Mutations in a nanobody modeled against an archaeal SCP2 domain-containing protein

The surface that the nanobody covered on its target, an SCP2 domain-containing protein from Archaea, was mostly helical, with adjoining loop and strand residues. All structures and outcomes here were predictions drawn from modeled interfaces, not measurements.

Target sequence: MKDTLQQLVLKVNKKFQDDPKYREKLKDVKKSVNLEFDGKDNYHFYLENAHLSDVEEGKIDADVNVMVSSEVFSKILSKEIDPLTAYLTKQIKIKASLMDKLLISDLLK

Starting nanobody (VHH) sequence: EVQLLESGGGEVQPGGSLRLSCAASGSGSKSYFSSWYRQAPGKQREWVSTIIFDGRILYAESVKGRFTISRDNAKNTLYLQMSSLRAEDTAVYYCAREEEGPDGKTEPLKYWGQGTLVTVKP

Predicted structure:
């Protein structure tokens, strides 16, 4: 799972580099993210200056906390299911501000 | 505290139409995610449709093209226009809201109405 998350981080960082609207929107944003997979495996990374850090193992008390199964996460990454639809059907649990939830959905498109 | 009251249910023939309403009352809360769910007898509750505060609209695949969600912010009322109704649409329909928690984070679907029954006759 760590390698899968690291590939996602690289993909999102490329999106930030390619689209000036994200750099302007996110220039003053500082957030932490924790993902818990299958009720046990935790990874975290940071968003600062429109850049995601490398993925680290371990659980933190983050600004954005995501709880999901590995199976559902793979479906979201392969675009089998829309992230907001997954949230509304309770296939993924996200504890974050509303604006951060909408940002996550946009970044995964 | 927000109170939600659904109305507009009833009996209808297949192919018919109904419009459900959900009136919200109570102190000060703003609707971030406003949703319809439904529950047929003996089945688990399922998501039907959501309208987000920024205007985005989402539908379950089973109702897409037949149901339309809308809202009237002045009346603090959520609507579900149902058309081309089928027997499988028979259920108690609930509205629900996601509300901001004390830590500034939203909590999923904390408040629910009592439901309104829609029956599509065979």
């Amino acid at each position: 799972m760590k390698d899968t998350l690291q590939q996602l981080v690289l993909k999102v960082n490329k999106k930030f580099q390619d689209d000036p609207k994200y750099r302007e929107k996110l220039k003053d944003v500082k957030k932490s993210v924790n993902l818990e997979f299958d009720g046990k495996d935790n990874y975290h990374f940071y968003l600062e200056n429109a850049h995601l850090s490398d993925v680290e193992e371990g659980k933190i008390d983050a600004d954005v906390n995501v709880m999901v199964s590995s199976e559902v996460f793979s479906k979201i990454l392969s675009k089998e299911i829309d992230p907001l639809t997954a949230y509304l059907t309770k296939q993924i649990k996200i504890k974050a501000s509303l604006m951060d939830k909408l940002l996550i959905s946009d970044l995964l498109k | 505290e927000v109170q939600l009251l659904e109305s507009g249910g009833g009996e209808v023939q297949p192919g018919g139409s109904l419009r459900l309403s959900c009136a919200a009352s109570g102190s000060g809360s703003k609707s971030y995610f406003s949703s319809w769910y439904r529950q047929a007898p003996g089945k688990q509750r399922e998501w039907v449709s959501t309208i987000i505060f920024d205007g985005r609209i989402l539908y379950a695949e089973s109702v897409k093209g037949r149901f339309t969600i809308s809202r009237d912010n002045a009346k603090n009322t959520l609507y579900l226009q149902m058309s081309s109704l089928r027997a499988e649409d028979t259920a108690v329909y609930y509205c629900a809201r996601e509300e901001e928690g004390p830590d500034g984070k939203t909590e999923p679907l904390k408040y629910w109405g009592q439901g309104t029954l829609v029956t599509v006759k065979p």

Residues were numbered sequentially along each chain, not by an antibody scheme, and belong to the nanobody unless marked as the target's. Each variant was made from the template, the best design up to that point, and compared with it.

T106G removed a CDR3 side chain whose contacts were unknown, because the starting design could not be placed reliably on the target. The variant greatly outperformed that design in silico and became the template. G106 formed a backbone-to-backbone hydrogen bond with target A96. Glycine can adopt conformations that threonine resists, which may have let the two main chains meet.

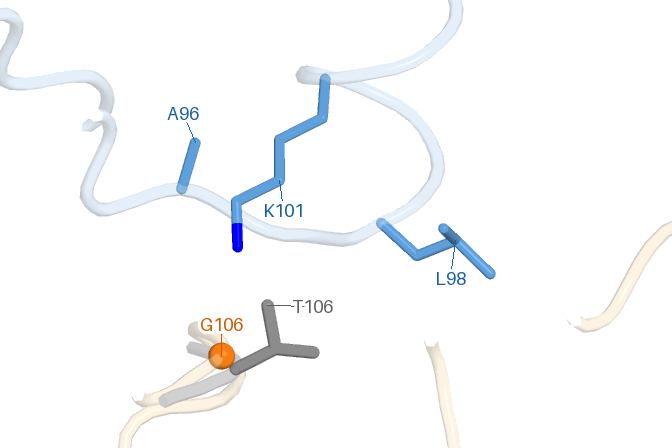
T106G near target A96, L98 and K101, with the old side chain in gray, the new residue in orange and target residues in blue. Dashes in these pictures mark polar contacts in a single prediction; only those that persist from model to model count as bonds in the text.

I52M replaced a CDR2 isoleucine that lay against target L102. The mutation was predicted to be damaging and was dropped. M52 contacted target L84 instead, suggesting that the branched isoleucine fitted beside target L102 better than the longer, more flexible methionine.

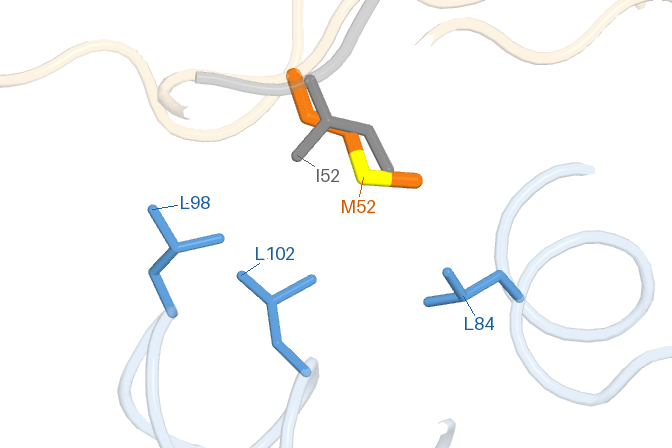
I52M with target L84, L98 and L102.

S34A in CDR1 and E107D in CDR3 changed residues that had no consistent target contact. The pair outperformed the template by a wide margin in silico, and both were carried forward with T106G. A34 still made no steady contact, and D107 only grazed target K95 and A96. Elsewhere, F33 settled against target L102, and F53 against target M99 and L102. Y32 no longer packed against target L98, E98 lost a salt bridge to target K101, and K105 lost a hydrogen bond to the backbone of target D63. The benefit probably came through this rearrangement, although the variant could not assign it to either mutation.

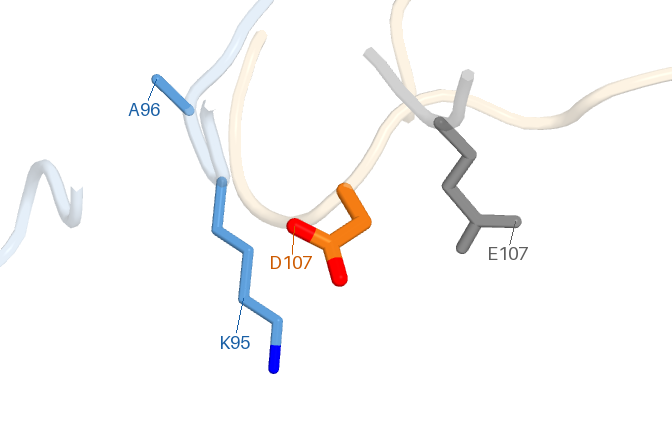
E107D with target K95 and A96, the old binder superimposed on the new pose.

Y32I and F53V replaced a CDR1 tyrosine that brushed target L98 and a CDR2 phenylalanine that rested on target M99 and L102. This variant underperformed in silico. I32 packed against target L98 and M99, and F33 gained target Y87 and L88, but V53 had no steady partner and E98 lost its hydrogen bond and packing with target Y87. Losing the ring at 53 may have outweighed the gains, though neither mutation was tested alone.

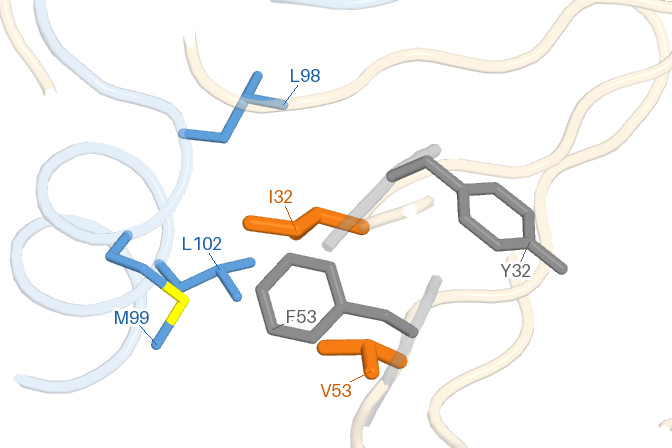
Y32I and F53V with target L98, M99 and L102.

G104A added a methyl group to a CDR3 residue in light contact with target S97. It was predicted to be severely damaging. A104 only skimmed target A96 and S97, while E100 lost its packing with target S97 and L98 and its hydrogen bond to the latter's backbone. New contacts from Y32, F33 and E98 did not compensate. The loop may have needed glycine here to hold E100 in place.

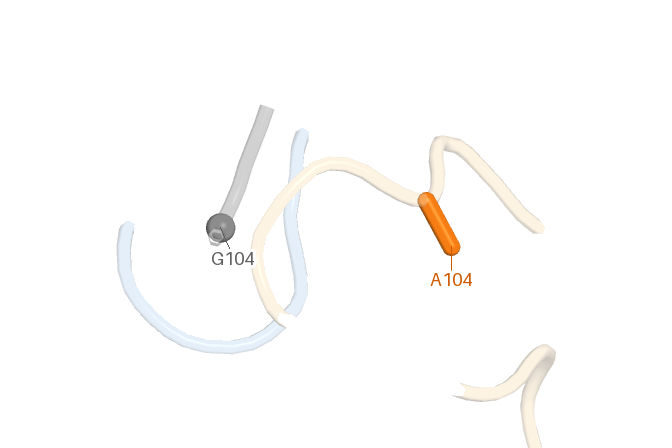
G104A, with the old binder superimposed on the new pose and no target residue near enough to draw.

I52Y and P108F put aromatic rings where isoleucine had contacted target L102 and a CDR3 proline had contacted target L98. The variant heavily underperformed in silico. No reliable binding pose remained. Crowding by either ring, or loss of proline's restraint on the loop, could have been responsible.

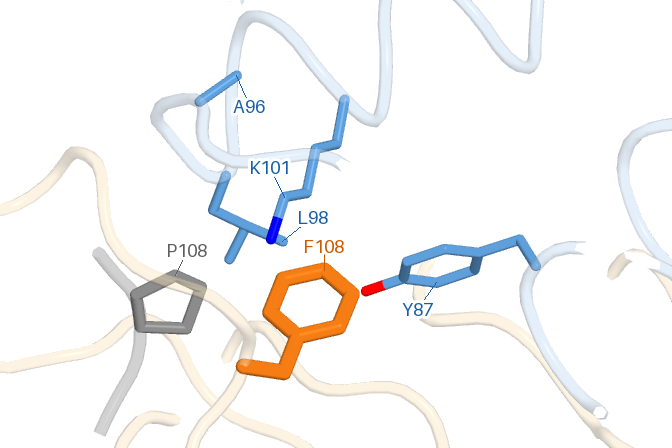
P108F with target Y87, A96, L98 and K101.

D107Y replaced the aspartate that lay at the edge of target K95 and A96. It was predicted to be tolerated, with no clear gain, so the template kept D107. The tyrosine packed against both residues and hydrogen-bonded to target N65. These added contacts did not explain the unchanged outcome.

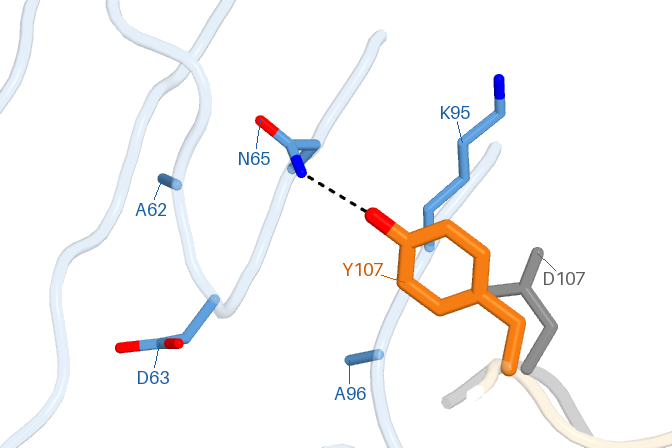
D107Y with target A62, D63, N65, K95 and A96.

D54N removed the charge from a CDR2 residue that grazed target L102. The variant matched the template in silico and was not adopted. N54 kept the same light contact, while R56 traded its salt bridge with target D106 for one with target D82 and a hydrogen bond to target S105. The two arrangements of the arginine appeared to be roughly equivalent.

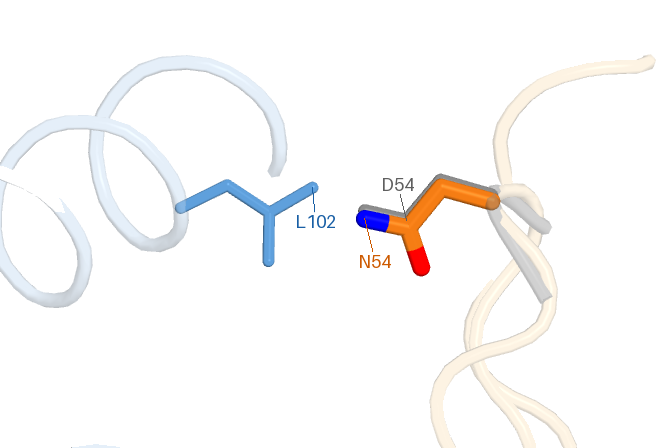
D54N with target L102.

T50N and E100D altered a CDR2 threonine lying against target L88 and a CDR3 glutamate that packed with target S97 and L98 and hydrogen-bonded to the backbone of target L98 and M99. Together they were predicted to be damaging. Both new residues kept those contacts, and G106 gained a main-chain hydrogen bond with target S97, but E98 stopped packing against target Y87. A more polar group beside leucine or a shorter acid may have fitted less well, but the contacts did not settle which.

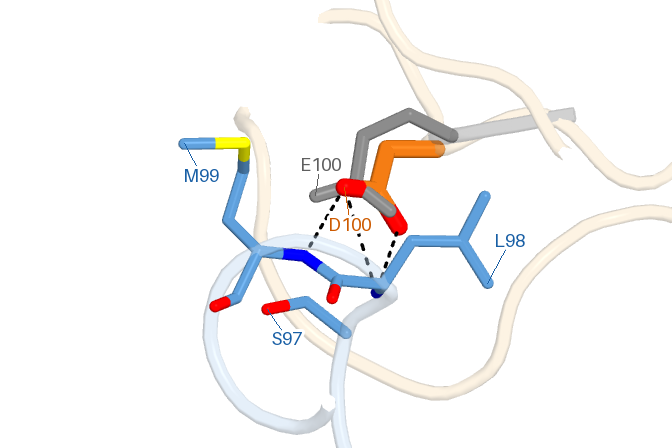
E100D with target S97, L98 and M99.

F33L exchanged the CDR1 ring that spanned target L98 and L102 for a smaller hydrophobic group. The mutation was predicted to be tolerated, and the template stayed unchanged. L33 packed against target L98 alone, and G106 gained a main-chain hydrogen bond with target S97. Leucine apparently supplied enough nonpolar bulk to stand in for the ring.

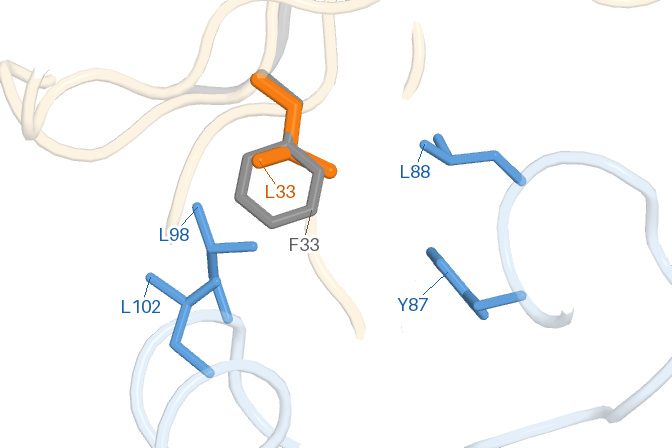
F33L with target Y87, L88, L98 and L102.

A34S restored the starting serine at a position without steady target contact, and was combined with D54N at the margin of target L102. The variant underperformed markedly in silico. Neither new residue held a target contact, and R56 lost its salt bridge to target D106, while Y32 gained target L98 and M99 and F33 gained target Y87. Because D54N alone had been tolerated, the result implicated A34S, at least in this pairing. Alanine may have supported the binding loops through packing within the nanobody.

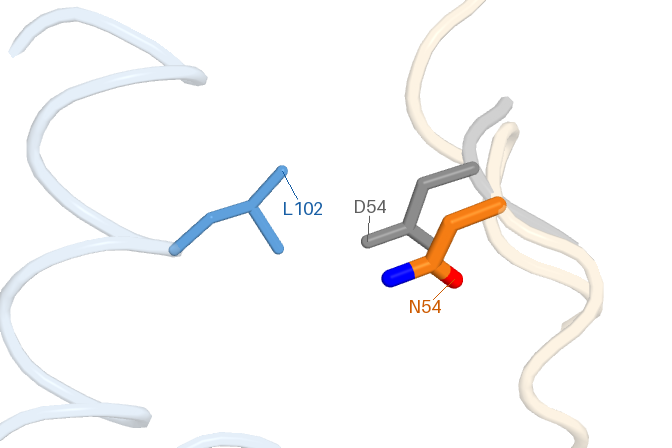
D54N, in the variant also carrying A34S, with target L102.

S31K, at a CDR1 serine that brushed target L98, was also paired with D54N beside target L102. This combination performed on a par with the template in silico and was not retained. K31 packed against target M99, N54 kept its light contact, R56 again switched from target D106 to D82 and S105, and G106 bonded to the backbone of target S97. Position 31 was probably exposed enough to accommodate lysine's charge.

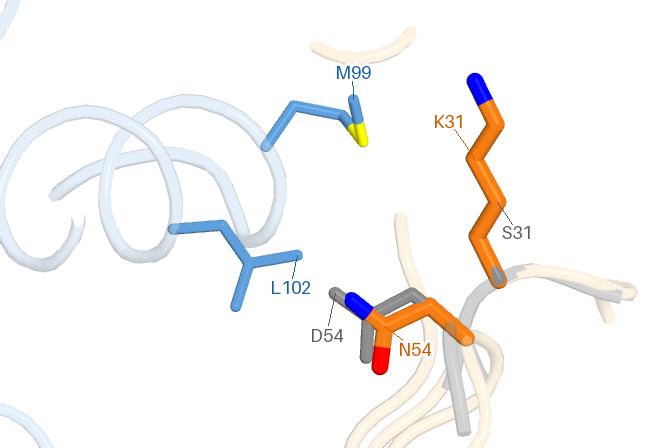
S31K and D54N with target M99 and L102.

S35D introduced an acid at a CDR1 serine that lightly touched target L88. The predicted damage was large. D35 made the same marginal contact, but E98 lost its hydrogen bond and packing with target Y87, even as Y32 and F33 gained hydrophobic contacts. A carboxylate in this probably sheltered spot may have been costly to bury, or may have repelled E98.

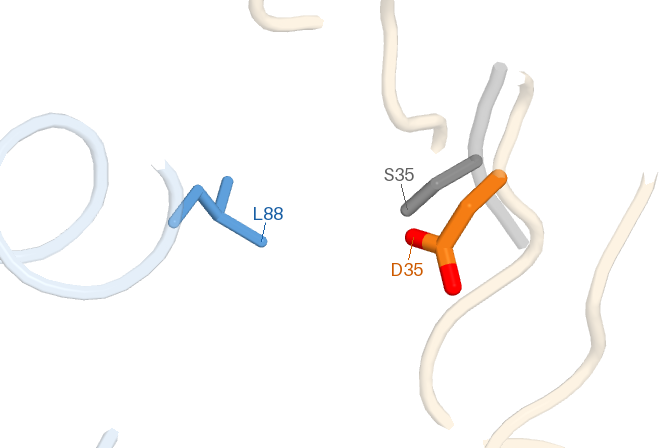
S35D with target L88.

L58K and E100W replaced the CDR2 leucine resting on target L84 and the glutamate bonded to the backbone of target L98 and M99. In silico, the variant severely underperformed. It could not be positioned on the target with confidence. Lysine brought charge to a hydrophobic contact and tryptophan lacked the carboxylate's hydrogen-bond acceptors, so either could have contributed.

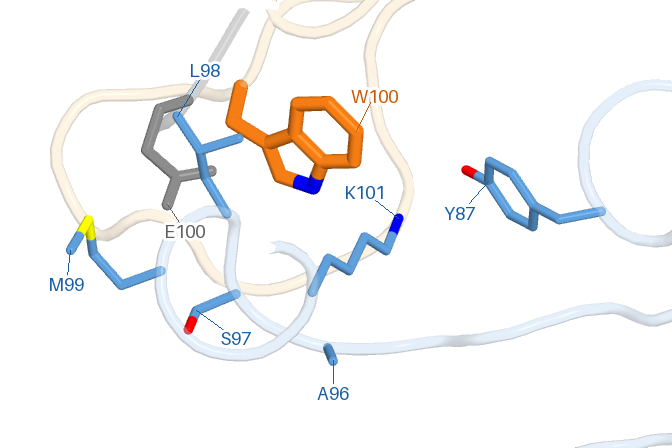
E100W with target Y87, A96, S97, L98, M99 and K101.

R56F and G104Q changed a CDR2 arginine, salt-bridged to target D106 but near the like charge of target K109, and the glycine that grazed target S97. They were predicted to be highly damaging. The model gave no dependable pose. The earlier G104A result made the loss of glycine a plausible cause, leaving the cost of removing the arginine unknown.

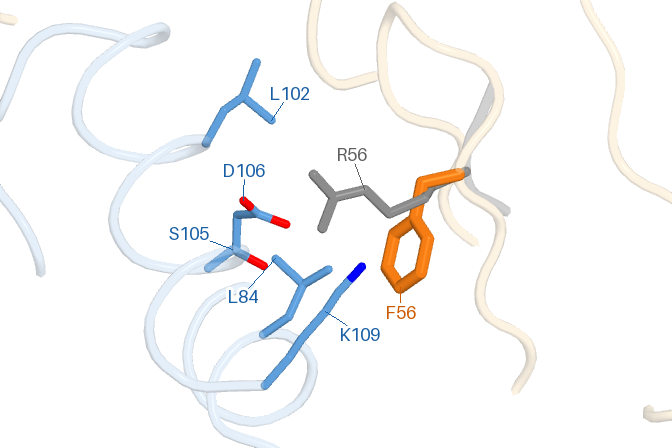
R56F with target L84, L102, S105, D106 and K109.

L58T shortened the side chain that packed against target L84. The variant underperformed the template in silico. T58 lost that packing and made only glancing contact with target T85 and L88. Threonine was probably too short and polar to cover the nonpolar surface that leucine had reached.

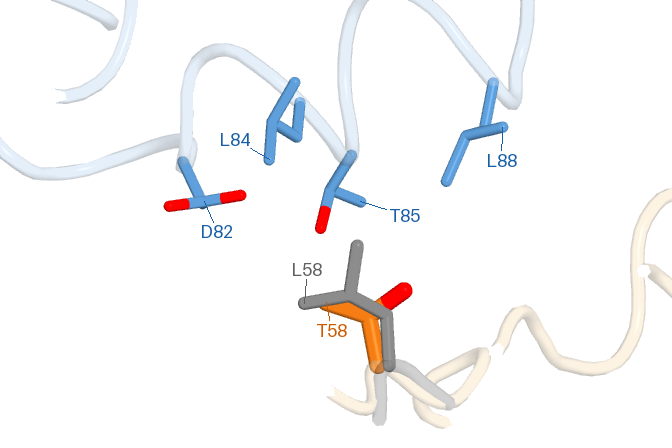
L58T with target D82, L84, T85 and L88.

F33V placed a small branched residue where the ring had met target L98 and L102. This mutation was predicted to be damaging. V33 kept only target L98, and E98 lost its packing with target Y87. Leucine had also given up target L102 without penalty, so the likelier problem was that valine was too small to support the neighboring contacts.

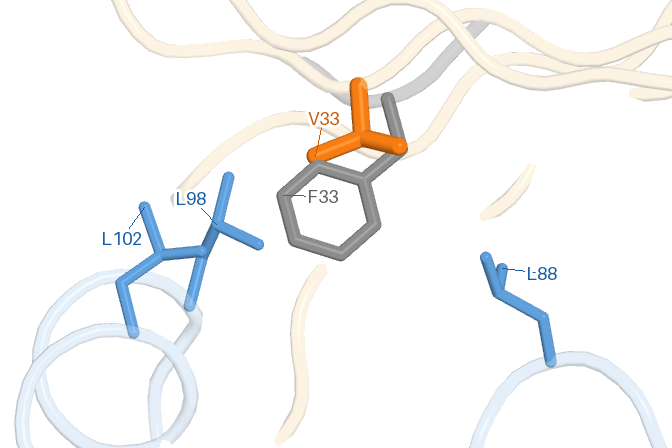
F33V with target L88, L98 and L102.

E100T replaced the glutamate that lay along target S97 and L98 and bonded to the backbone of target L98 and M99. The resulting design underperformed in silico. T100 made neither hydrogen bond and scarcely reached target L98. Backbone NH groups at the start of a helix favor an acidic partner, a role that the short, neutral threonine apparently could not fill.

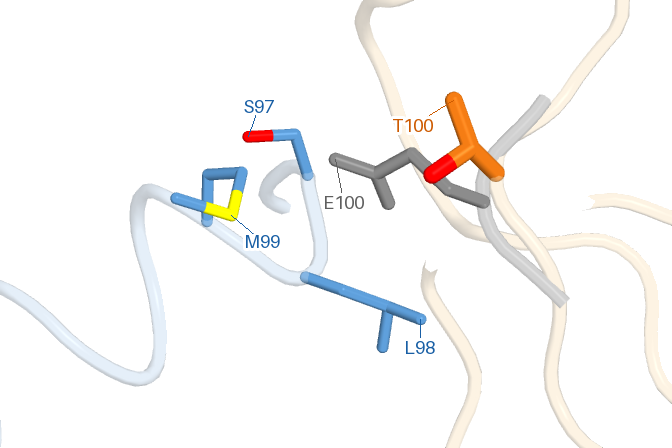
E100T with target S97, L98 and M99.

K30R in CDR1 and D103N in CDR3 altered residues with no lasting target contact. The pair was predicted to be tolerated but offered no advantage. Neither new residue engaged the target, consistent with both lying outside the interface.

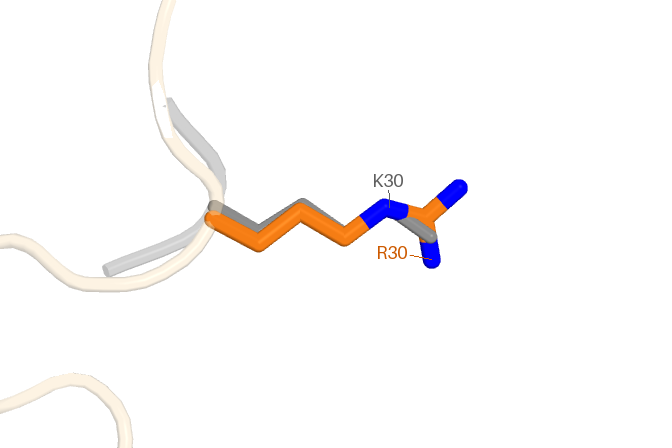
K30R, with no target residue near enough to draw.

The best design overall carried S34A, T106G and E107D. It far outperformed the starting nanobody in silico, and its interface was modeled with confidence.

Final nanobody sequence: EVQLLESGGGEVQPGGSLRLSCAASGSGSKSYFASWYRQAPGKQREWVSTIIFDGRILYAESVKGRFTISRDNAKNTLYLQMSSLRAEDTAVYYCAREEEGPDGKGDPLKYWGQGTLVTVKP

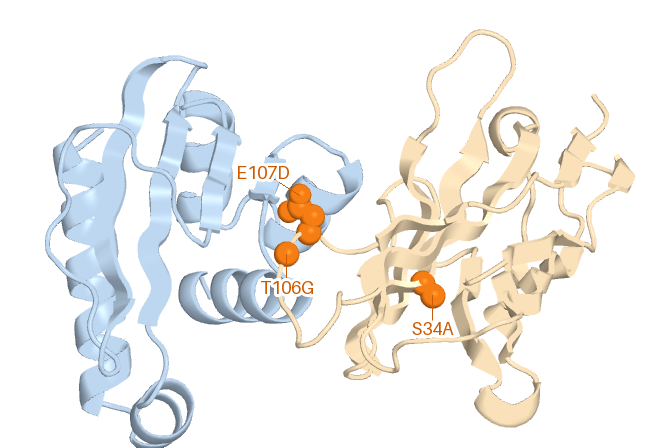
The final complex, with the target in pale blue, the nanobody in pale orange and side chains that differ from the start as orange spheres.

Taken together, the predictions favored a binder that covered the target's helical hydrophobic patch with well-fitted nonpolar side chains. F33, I52, F53 and P108 gathered around target L98, M99 and L102, while L58 covered target L84. T50 met target L88, as did framework W47, which also reached target T85 and T89 but was never varied. Position 33 accepted phenylalanine or leucine, isoleucine was preferred to methionine at 52, and leucine to threonine at 58.

Among polar contacts, the predictions favored glutamate at 100 facing the backbone of target L98 and M99, and E98 held against target Y87. R56 could pair with either target D106 or D82. Alanine at 34 and glycine at 104 and 106 were preferred, probably for their effects on loop shape, whereas positions 30, 31, 54, 103 and 107 allowed some change. The predictions argued against adding a side chain at 104, placing an acid at 35, restoring serine at 34, shrinking 33 to valine or removing the carboxylate at 100, even when new contacts appeared elsewhere.